Interviewer: What surface of the target does this nanobody cover?

Designer: It covers a patch of helices, strands and loops on a flavin reductase like domain-containing protein from Alphaproteobacteria, where charged, polar and hydrophobic groups mix. All the structures and effects we discuss are computed predictions, judged at the interface rather than measured.

Interviewer: The target sequence is: MSADFSALVDPDLSNAFRQAMRSVASAVYLITARGPEGDVGMTATAACSLSFAPMSVLISVNTSASMPRTLEATGRFVLNVLSQEDEAVASAFGSAAGRDSRFVDGDWYDLDGMPARRSSSSSISCEGGGMMEFGTHRIYAGAVRHVDNRAGLTELLYCNGAFRTLGN

The starting nanobody is: QVQLQESGGGLVQAGGSLRLSCAASGSDLSLYDVDWDRQAPGKQRELVATITSGGSIKYADSVKGRFTISRDNAKNTVYLQMNSLKPEDTAVYYCNAHEFPFFNGDEEYWGQGTQVTVSS

Folding the sequences together gives this model.
């Protein structure tokens, strides 16, 4: 039985999978880092807690993005849990059209030498603990080094083509 | 793969109207956010209008009130109705289908473009 995950894909299966993933309410994250060529960031939904021993998170990134190059160079990133105030920044880091508007507003601060989003509900500074490659993506474990939490913010979600928040 | 084909461009007098179409094959366009972008000679590509998969619509200030984006899911097509056209609207118009990063990376597709020329 073939295990080639790069084989041609049935269009109906592909559409069904996209539809399924769109229906899941997902927390919206911003992954940020500082590399030799400057600050990078990407909007992400495929991130989660990994374990408490060690305190760690898991992130997944497309190898075609600039983030993997920075992670190979530094092994460090910030996971920003975006809030209801961050819809514009989530869009700016989630598409090529928004690239020139990244890192230009005043809501950034330095967390362990990396950019972090001041309006996020949490920013979690991480050091790389391991990596796995599957298909077009790399999965990184990040050991937690520092956490900034902010009270009074509601986490940003994305579901069925729209940003949402809990309570509605 | 998603294949996008723009149509409906052409030469029109200032003050006239055109309706552009972006027809998709290979995937259900209703699952994507769709943009119309344009690129005038010597300028960078700029966003003109967007319609999200959830139905939200946004326009560039330069076209607001004159252009209308719409989606017909049964025909797997997105439209741009362009009214009160001006010479500065002259550009190649592109449609772009993309989705929010459920897979933590960019998935986007571009059409070949359709020329719009507005004479004074």
């Amino acid at each position: 039985m073939s295990a080639d995950f790069s084989a041609l894909v049935d269009p109906d299966l592909s559409n069904a999978f996209r539809q399924a993933m769109r229906s899941v309410a997902s927390a919206v994250y911003l992954i940020t880092a500082r590399g030799p060529e400057g600050d990078v960031g990407m909007t992400a939904t495929a991130a989660c807690s990994l374990s408490f021993a060690p305190m760690s998170v898991l992130i997944s990134v497309n190898t075609s993005a600039s983030m993997p190059r920075t992670l190979e160079a530094t092994g460090r990133f910030v996971l920003n849990v975006l809030s209801q105030e961050d819809e514009a920044v989530a869009s700016a880091f989630g598409s090529a059209a928004g690239r020139d508007s990244r890192f230009v507003d005043g809501d950034w601060y330095d967390l362990d030498g990396m950019p972090a989003r001041r309006s996020s509900s949490s920013s979690i500074s991480c050091e790389g603990g391991g990596m796995m490659e599957f298909g077009t993506h790399r999965i990184y474990a990040g050991a937690v080094r520092h956490v900034d939490n902010r009270a009074g913010l509601t986490e940003l979600l994305y579901c069925n083509g729209a940003f949402r928040t809990l309570g509605n | 793969q998603v294949q996008l084909q723009e149509s409906g461009g052409g030469l029109v007098q200032a003050g006239g109207s055109l309706r552009l179409s972006c027809a998709a094959s290979g995937s259900d366009l209703s699952l994507y956010d769709v943009d119309w972008d344009r690129q005038a000679p010597g300028k960078q590509r700029e966003l003109v209008a967007t319609i999200t998969s959830g139905g939200s619509i946004k326009y560039a200030d330069s076209v607001k009130g004159r252009f209308t984006i719409s989606r017909d899911n049964a025909k797997n097509t997105v439209y741009l109705q362009m009214n009160s056209l001006k010479p500065e609207d002259t550009a190649v118009y592109y449609c772009n289908a993309h989705e929010f990063p459920f897979f933590n990376g960019d998935e986007e597709y571009w059409g070949q473009g359709t020329q719009v020329t507005v004479s004074s």

Numbering runs sequentially along each chain, not by an antibody scheme. Each design changes the best binder so far, which we call the reference. Is F to D at position 103 enhancing, neutral or detrimental for affinity?

Designer: Neutral, by prediction. This puts an acid in place of an aromatic ring in CDR3, the third binding loop. Neither version docks convincingly, so there are no contacts to interpret.

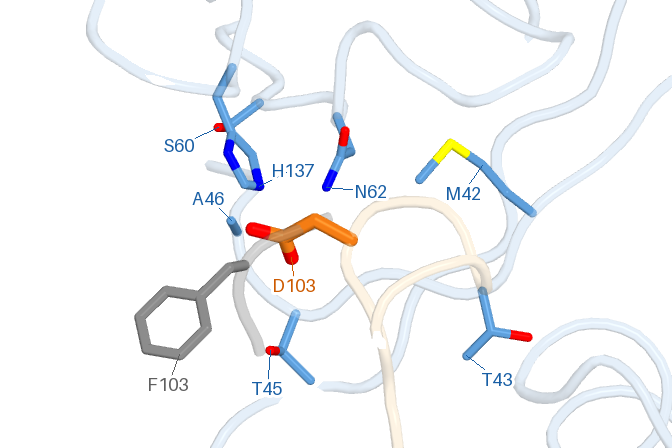
F to D at position 103 near target T45, N62 and H137, with the old binder overlaid on the new pose, the old side chain gray, the new one orange and target residues blue. Throughout, dashed lines are the polar contacts of just the one model drawn; only those that persist from model to model count as bonds in the text.

Interviewer: Does F to Q at position 102 make a stronger or weaker binder?

Designer: Neither, as modelled. With a polar amide at this CDR3 position, the binder's placement remains uncertain, and the start stays the reference.

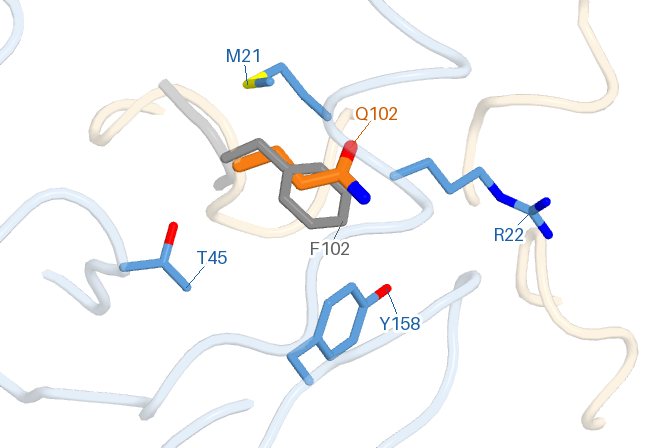
F to Q at position 102, with target M21, R22, T45 and Y158.

Interviewer: Is E to R at position 99 likely to strengthen binding?

Designer: No, it is predicted to weaken it. The change reverses a charge in CDR3, but without a reliable pose for either version, contacts cannot explain the decline.

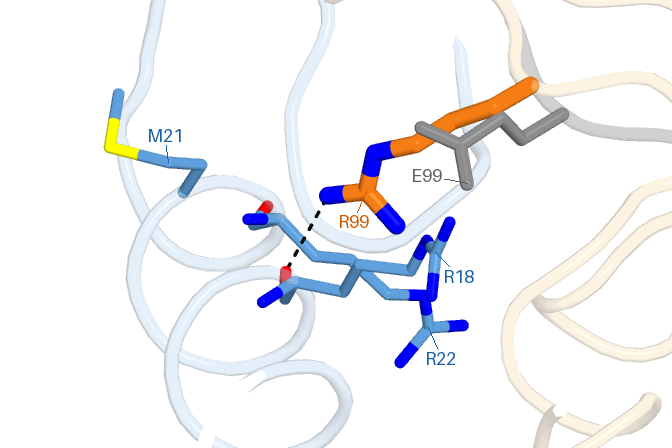
E to R at position 99, with target R18, M21 and R22.

Interviewer: Would F to L at position 102 leave the nanobody binding any differently?

Designer: Yes, more strongly in the prediction, and a credible pose emerges. Binder L102 rests against target M21, R22 and Y158, while its backbone hydrogen-bonds to target T45. I infer that a medium-sized hydrophobic side chain suits this spot better than a ring or an amide. This becomes the reference.

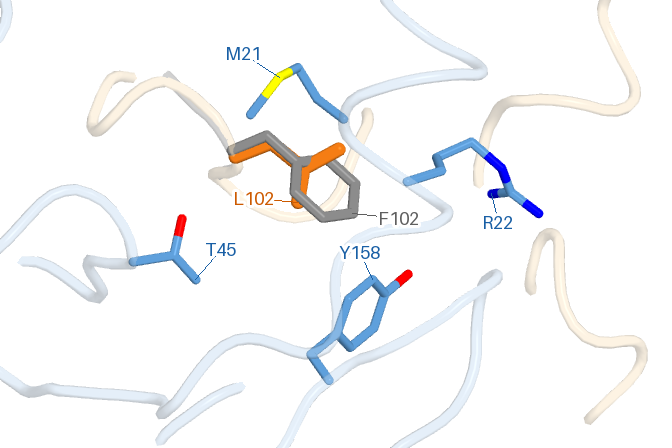
F to L at position 102, with target M21, R22, T45 and Y158.

Interviewer: If we introduce D to R at position 33, should we expect improvement?

Designer: No, expect no meaningful change. This CDR1 residue goes from grazing target Y158 to grazing target G94 and S95. The binder's CDR2 gains hydrogen bonds to target G161 and R22, while binder F100 trades target V28, T45 and Y158 for S91. Gains and losses may cancel, and the reference stands.

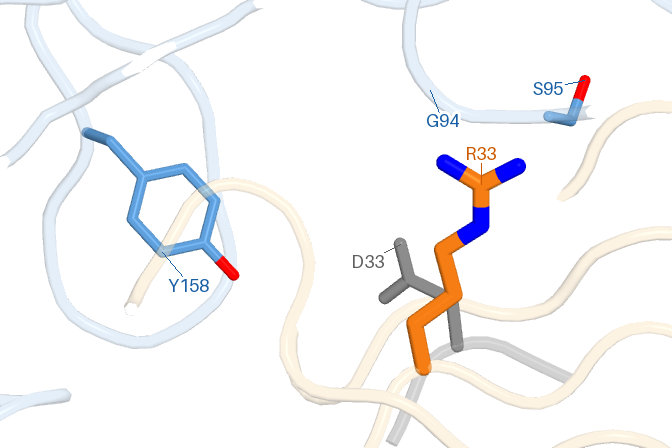
D to R at position 33, with target G94, S95 and Y158.

Interviewer: How would you classify L to G at position 31, G to D at 54 and L to Y at 102 together?

Designer: Detrimental to predicted affinity, with no dependable pose. In the reference, binder L31 in CDR1 lies along target N15, R18, Q19 and R22, and binder G54 in CDR2 skims target N160 and G161. Stripping the side chain at 31 or restoring a ring at 102 could hurt, but the effects cannot be separated.

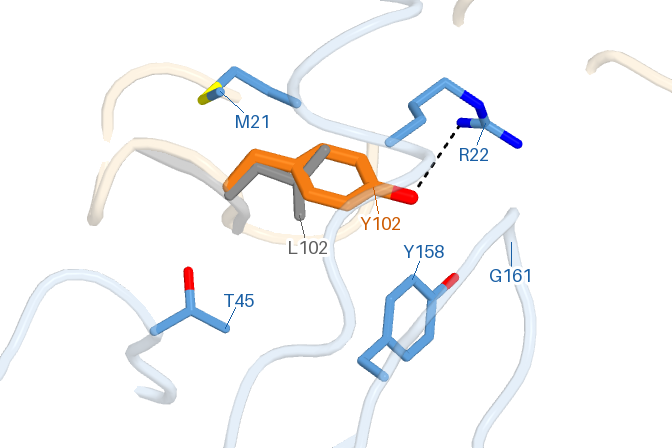
L to Y at position 102, with target M21, R22, T45 and Y158.

Interviewer: Stronger or weaker with L to G at position 31, S to A at 53 and E to R at 99?

Designer: Far weaker, by prediction, and the docking becomes uncertain. The changes remove binder L31's packing surface, the binder S53 hydroxyl that bonds to target R22, and binder E99's salt bridge with target R18. Arginine at 99 is also unfavorable alone and may repel target R18, though its share here is unknown.

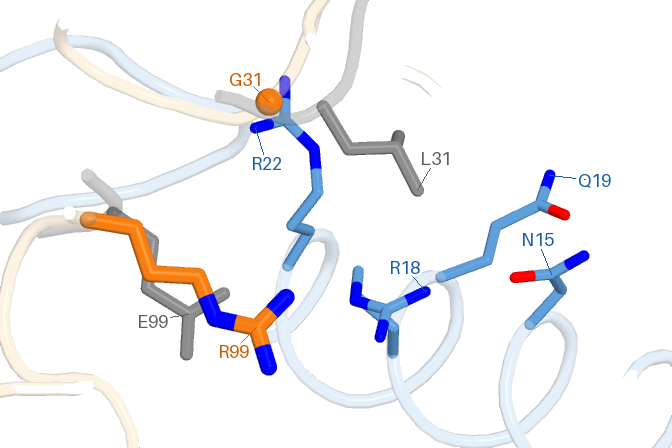
L to G at position 31 and E to R at 99, with target N15, R18, Q19 and R22.

Interviewer: Is L to F at position 31 likely to strengthen binding?

Designer: Yes, that is the prediction. Binder F31 covers the same target residues as leucine: N15, R18, Q19 and R22. Its backbone bond to target R22 goes, as do binder S27's bond to target N15 and binder F100's contact with target T45. The contacts alone don't explain the gain, though a broad ring may cover this helix better. F31 joins the reference.

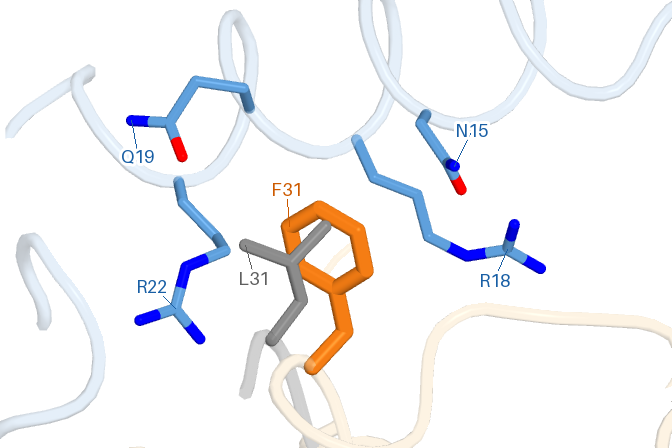
L to F at position 31, with target N15, R18, Q19 and R22.

Interviewer: Would S to N at position 30, P to I at 101 and N to G at 104 alter binding?

Designer: Yes, modelled binding is far stronger, and all three carry forward. Binder position 30 goes from brushing target R22 to bonding with it through the backbone. Binder I101 keeps proline's contacts with target T43 and G94, reaches target Y158 and F163, and pairs backbone to backbone with target T45. Unlike proline, isoleucine has a backbone NH to offer. Binder G104 gives up asparagine's contacts with target A44, T45, A46 and S60, but keeps its backbone bond to target N62.

Elsewhere, binder L47, S53 and H98 gain contacts, while binder E99 loses its salt bridge and binder F100 loses some packing. No single change can take the credit.

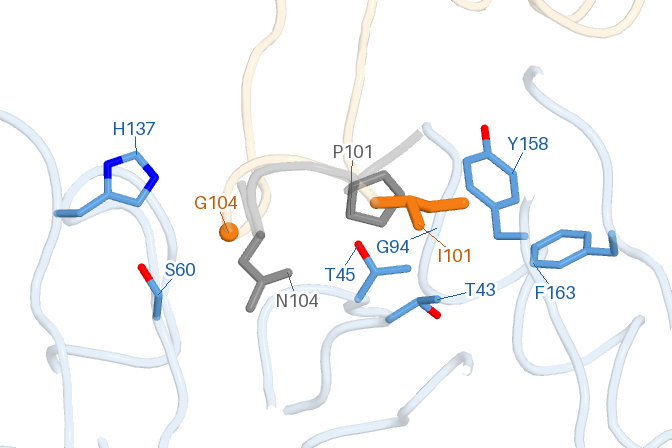
N to G at position 104 and P to I at 101, with target T43, T45, S60, Y158 and F163.

Interviewer: Should we expect improvement from Y to G at position 32?

Designer: No, expect a steep decline. Binder Y32 in CDR1 hydrogen-bonds to target R18, and with glycine there is no convincing pose. Losing that bond, loosening the loop, or both may be responsible.

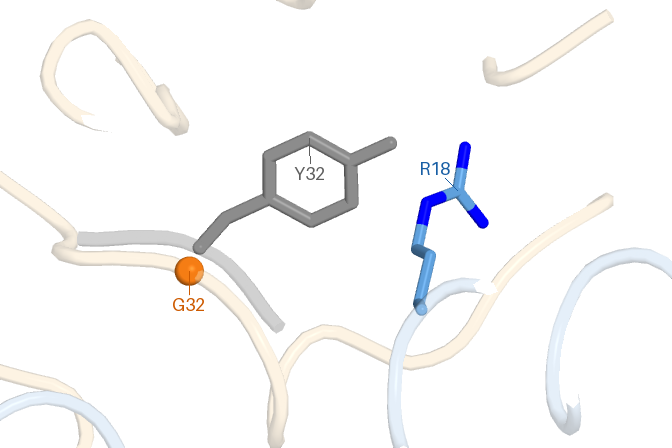
Y to G at position 32, with target R18.

Interviewer: Enhancing, neutral or detrimental: D to H at position 35, G to Q at 54 and G to L at 104?

Designer: Strongly detrimental, as computed. Binder position 35 stays at the fringe near target A96. Binder Q54 replaces a backbone pairing with target G161 by packing there and bonding to target N160. Binder L104 adds contacts with target M42, A44, S60 and H137. However, the backbone bonds from binder I101 to target T45 and binder S53 to target R22 disappear, as does binder F100's contact with target R99. Bulk in place of glycine may displace the loops.

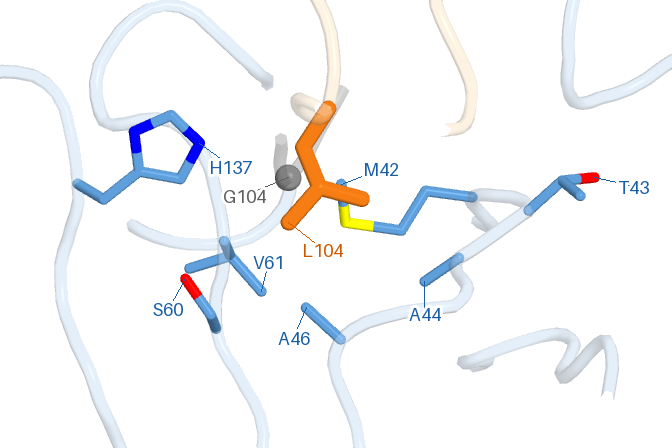
G to L at position 104, with target M42, A44, S60 and H137.

Interviewer: With F to I at position 31, D to T at 35 and G to K at 104, is the binder stronger or weaker?

Designer: Much weaker, in the prediction. Binder I31 holds target R18 and R22 but loses N15 and Q19. Binder T35 makes no lasting contact, and binder K104 offers only a backbone bond to target N62. Despite gains elsewhere, binder S53, F100 and I101 lose the same contacts as in the previous design. Both designs replace D35 and G104, so either could be involved.

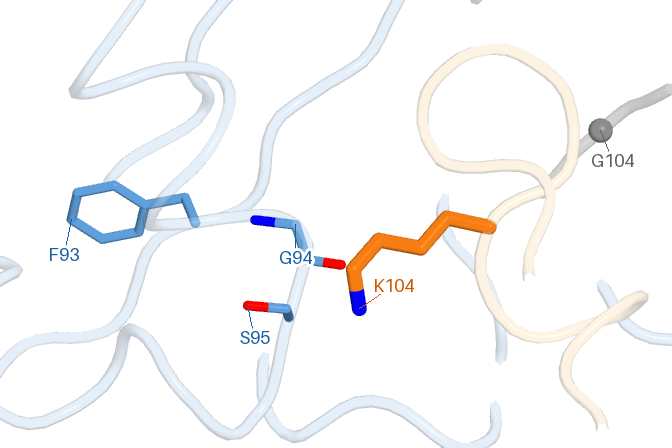
G to K at position 104 near target F93, G94 and S95, with the old binder overlaid on the new pose.

Interviewer: Is F to Y at position 100 likely to strengthen binding?

Designer: No, weaker binding is expected. This CDR3 ring still lies on target G94, S95 and A96 but leaves target R99, and binder H98 loses its hold on target S95 and A96. The added hydroxyl may force a shift in the loop.

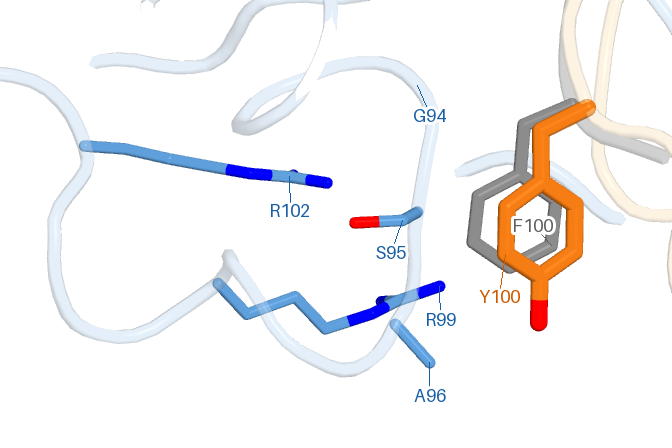
F to Y at position 100, with target G94, S95, A96 and R99.

Interviewer: Would F to L at position 103 make any difference against the reference?

Designer: Yes, predicted binding is far weaker. Both residues touch target F17 and M21 and make a backbone bond to target H137, while binder L102 moves from target Y158 to M21. Such similar contacts hardly explain so large a drop. Perhaps the ring fills the space more completely.

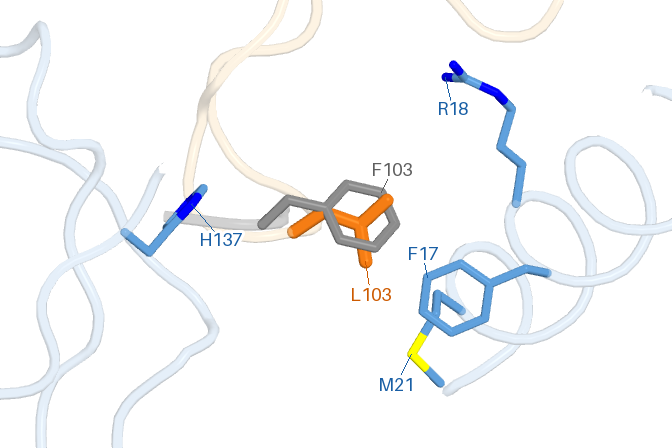
F to L at position 103, with target F17, R18, M21 and H137.

Interviewer: If we introduce F to K at position 31, S to F at 53 and L to A at 102, should the binder improve?

Designer: No, expect a large decline, with no trustworthy pose. The binder loses its ring against the target helix, its hydroxyl for target R22 and most of the side chain that meets target Y158. Any of these could contribute.

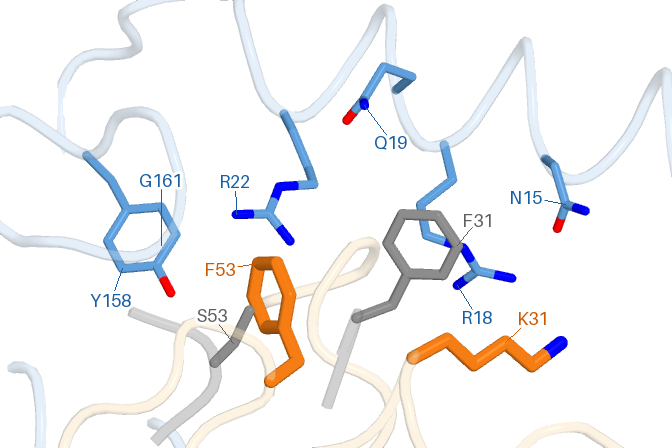
F to K at position 31 and S to F at 53, with target N15, R18, Q19, R22 and Y158.

Interviewer: How would you classify T to F at position 50?

Designer: Neutral for predicted affinity. This CDR2 residue goes from glancing off target A97 to resting against it. Covering a small alanine may simply add little, so the reference keeps threonine.

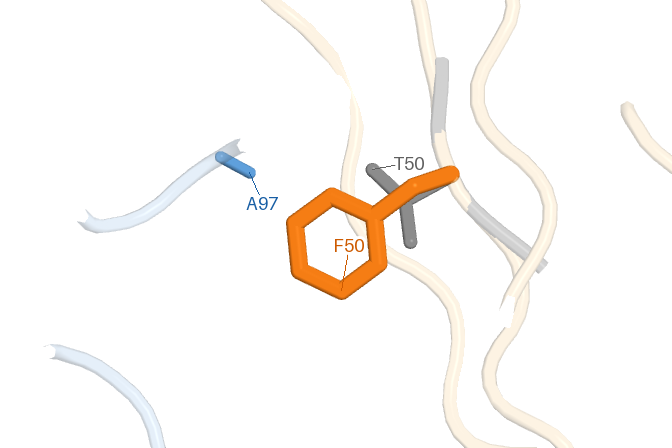
T to F at position 50, with target A97.

Interviewer: Stronger or weaker with Y to Q at position 32, G to Y at 105 and E to Y at 108?

Designer: Far weaker, as modelled, and the placement becomes unreliable. In the reference, binder Y32 bonds to target R18, the binder G105 backbone bonds to target N62, and binder E108 forms a salt bridge with target R99. Lost polar pairings and crowding in CDR3 are both plausible causes.

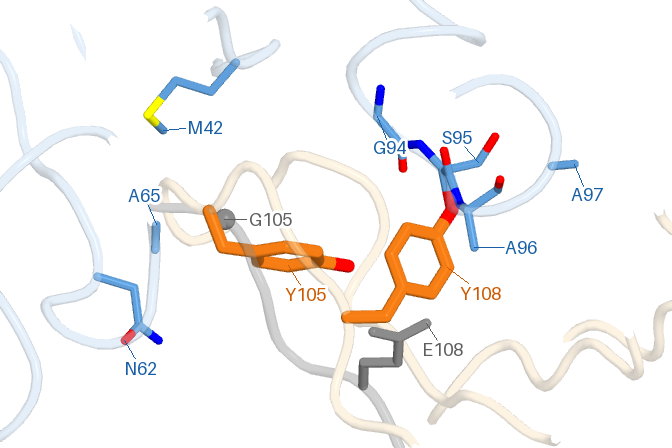
G to Y at position 105 and E to Y at 108, with target N62, A65, S95 and A96.

Interviewer: Which design comes out best overall?

Designer: The one carrying N30, F31, I101, L102 and G104. It is predicted to bind far better than the start, with moderate confidence in its interface.

Its sequence is: QVQLQESGGGLVQAGGSLRLSCAASGSDLNFYDVDWDRQAPGKQRELVATITSGGSIKYADSVKGRFTISRDNAKNTVYLQMNSLKPEDTAVYYCNAHEFILFGGDEEYWGQGTQVTVSS

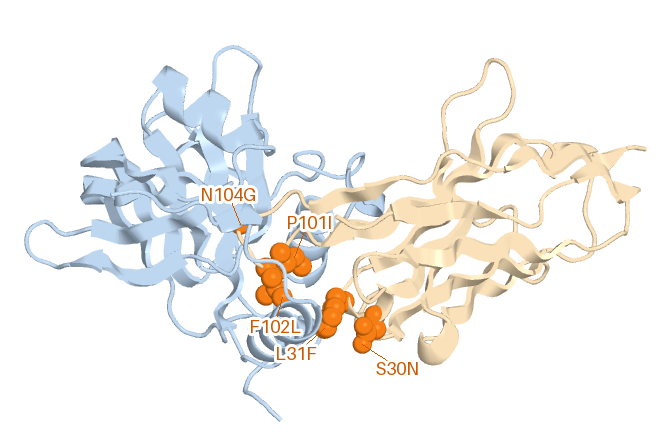
The whole final complex, with the target pale blue, the binder pale orange and side chains that differ from the start as orange spheres.

Interviewer: What does this target want from a binder?

Designer: The predictions favor a hydrophobic run in CDR3: phenylalanine at 100 against target G94 to A96 and R99, leucine at 102 against target Y158, and phenylalanine at 103 against target F17 and M21. Isoleucine at 101 reaches target Y158 and F163, and glycines at 104 and 105 offer their backbones to target N62, though the benefit of binder I101 and G104 is seen only in combination.

Along the target helix bearing R18 and R22, they favor phenylalanine at binder position 31 and tyrosine at 32, with further hydrogen bonds from binder N30 and S53. Binder E107 and E108 supply acids for target R18 and R99.

They disfavor arginine at binder position 99, glycine at 32, tyrosine at 100, phenylalanine or glutamine at 102, and leucine at 103. Designs that enlarge the binder's glycines at 54, 104 or 105 also decline, always alongside other changes. On this surface, the predictions appear to reward well-fitted side chains and preserved backbone bonds over added bulk.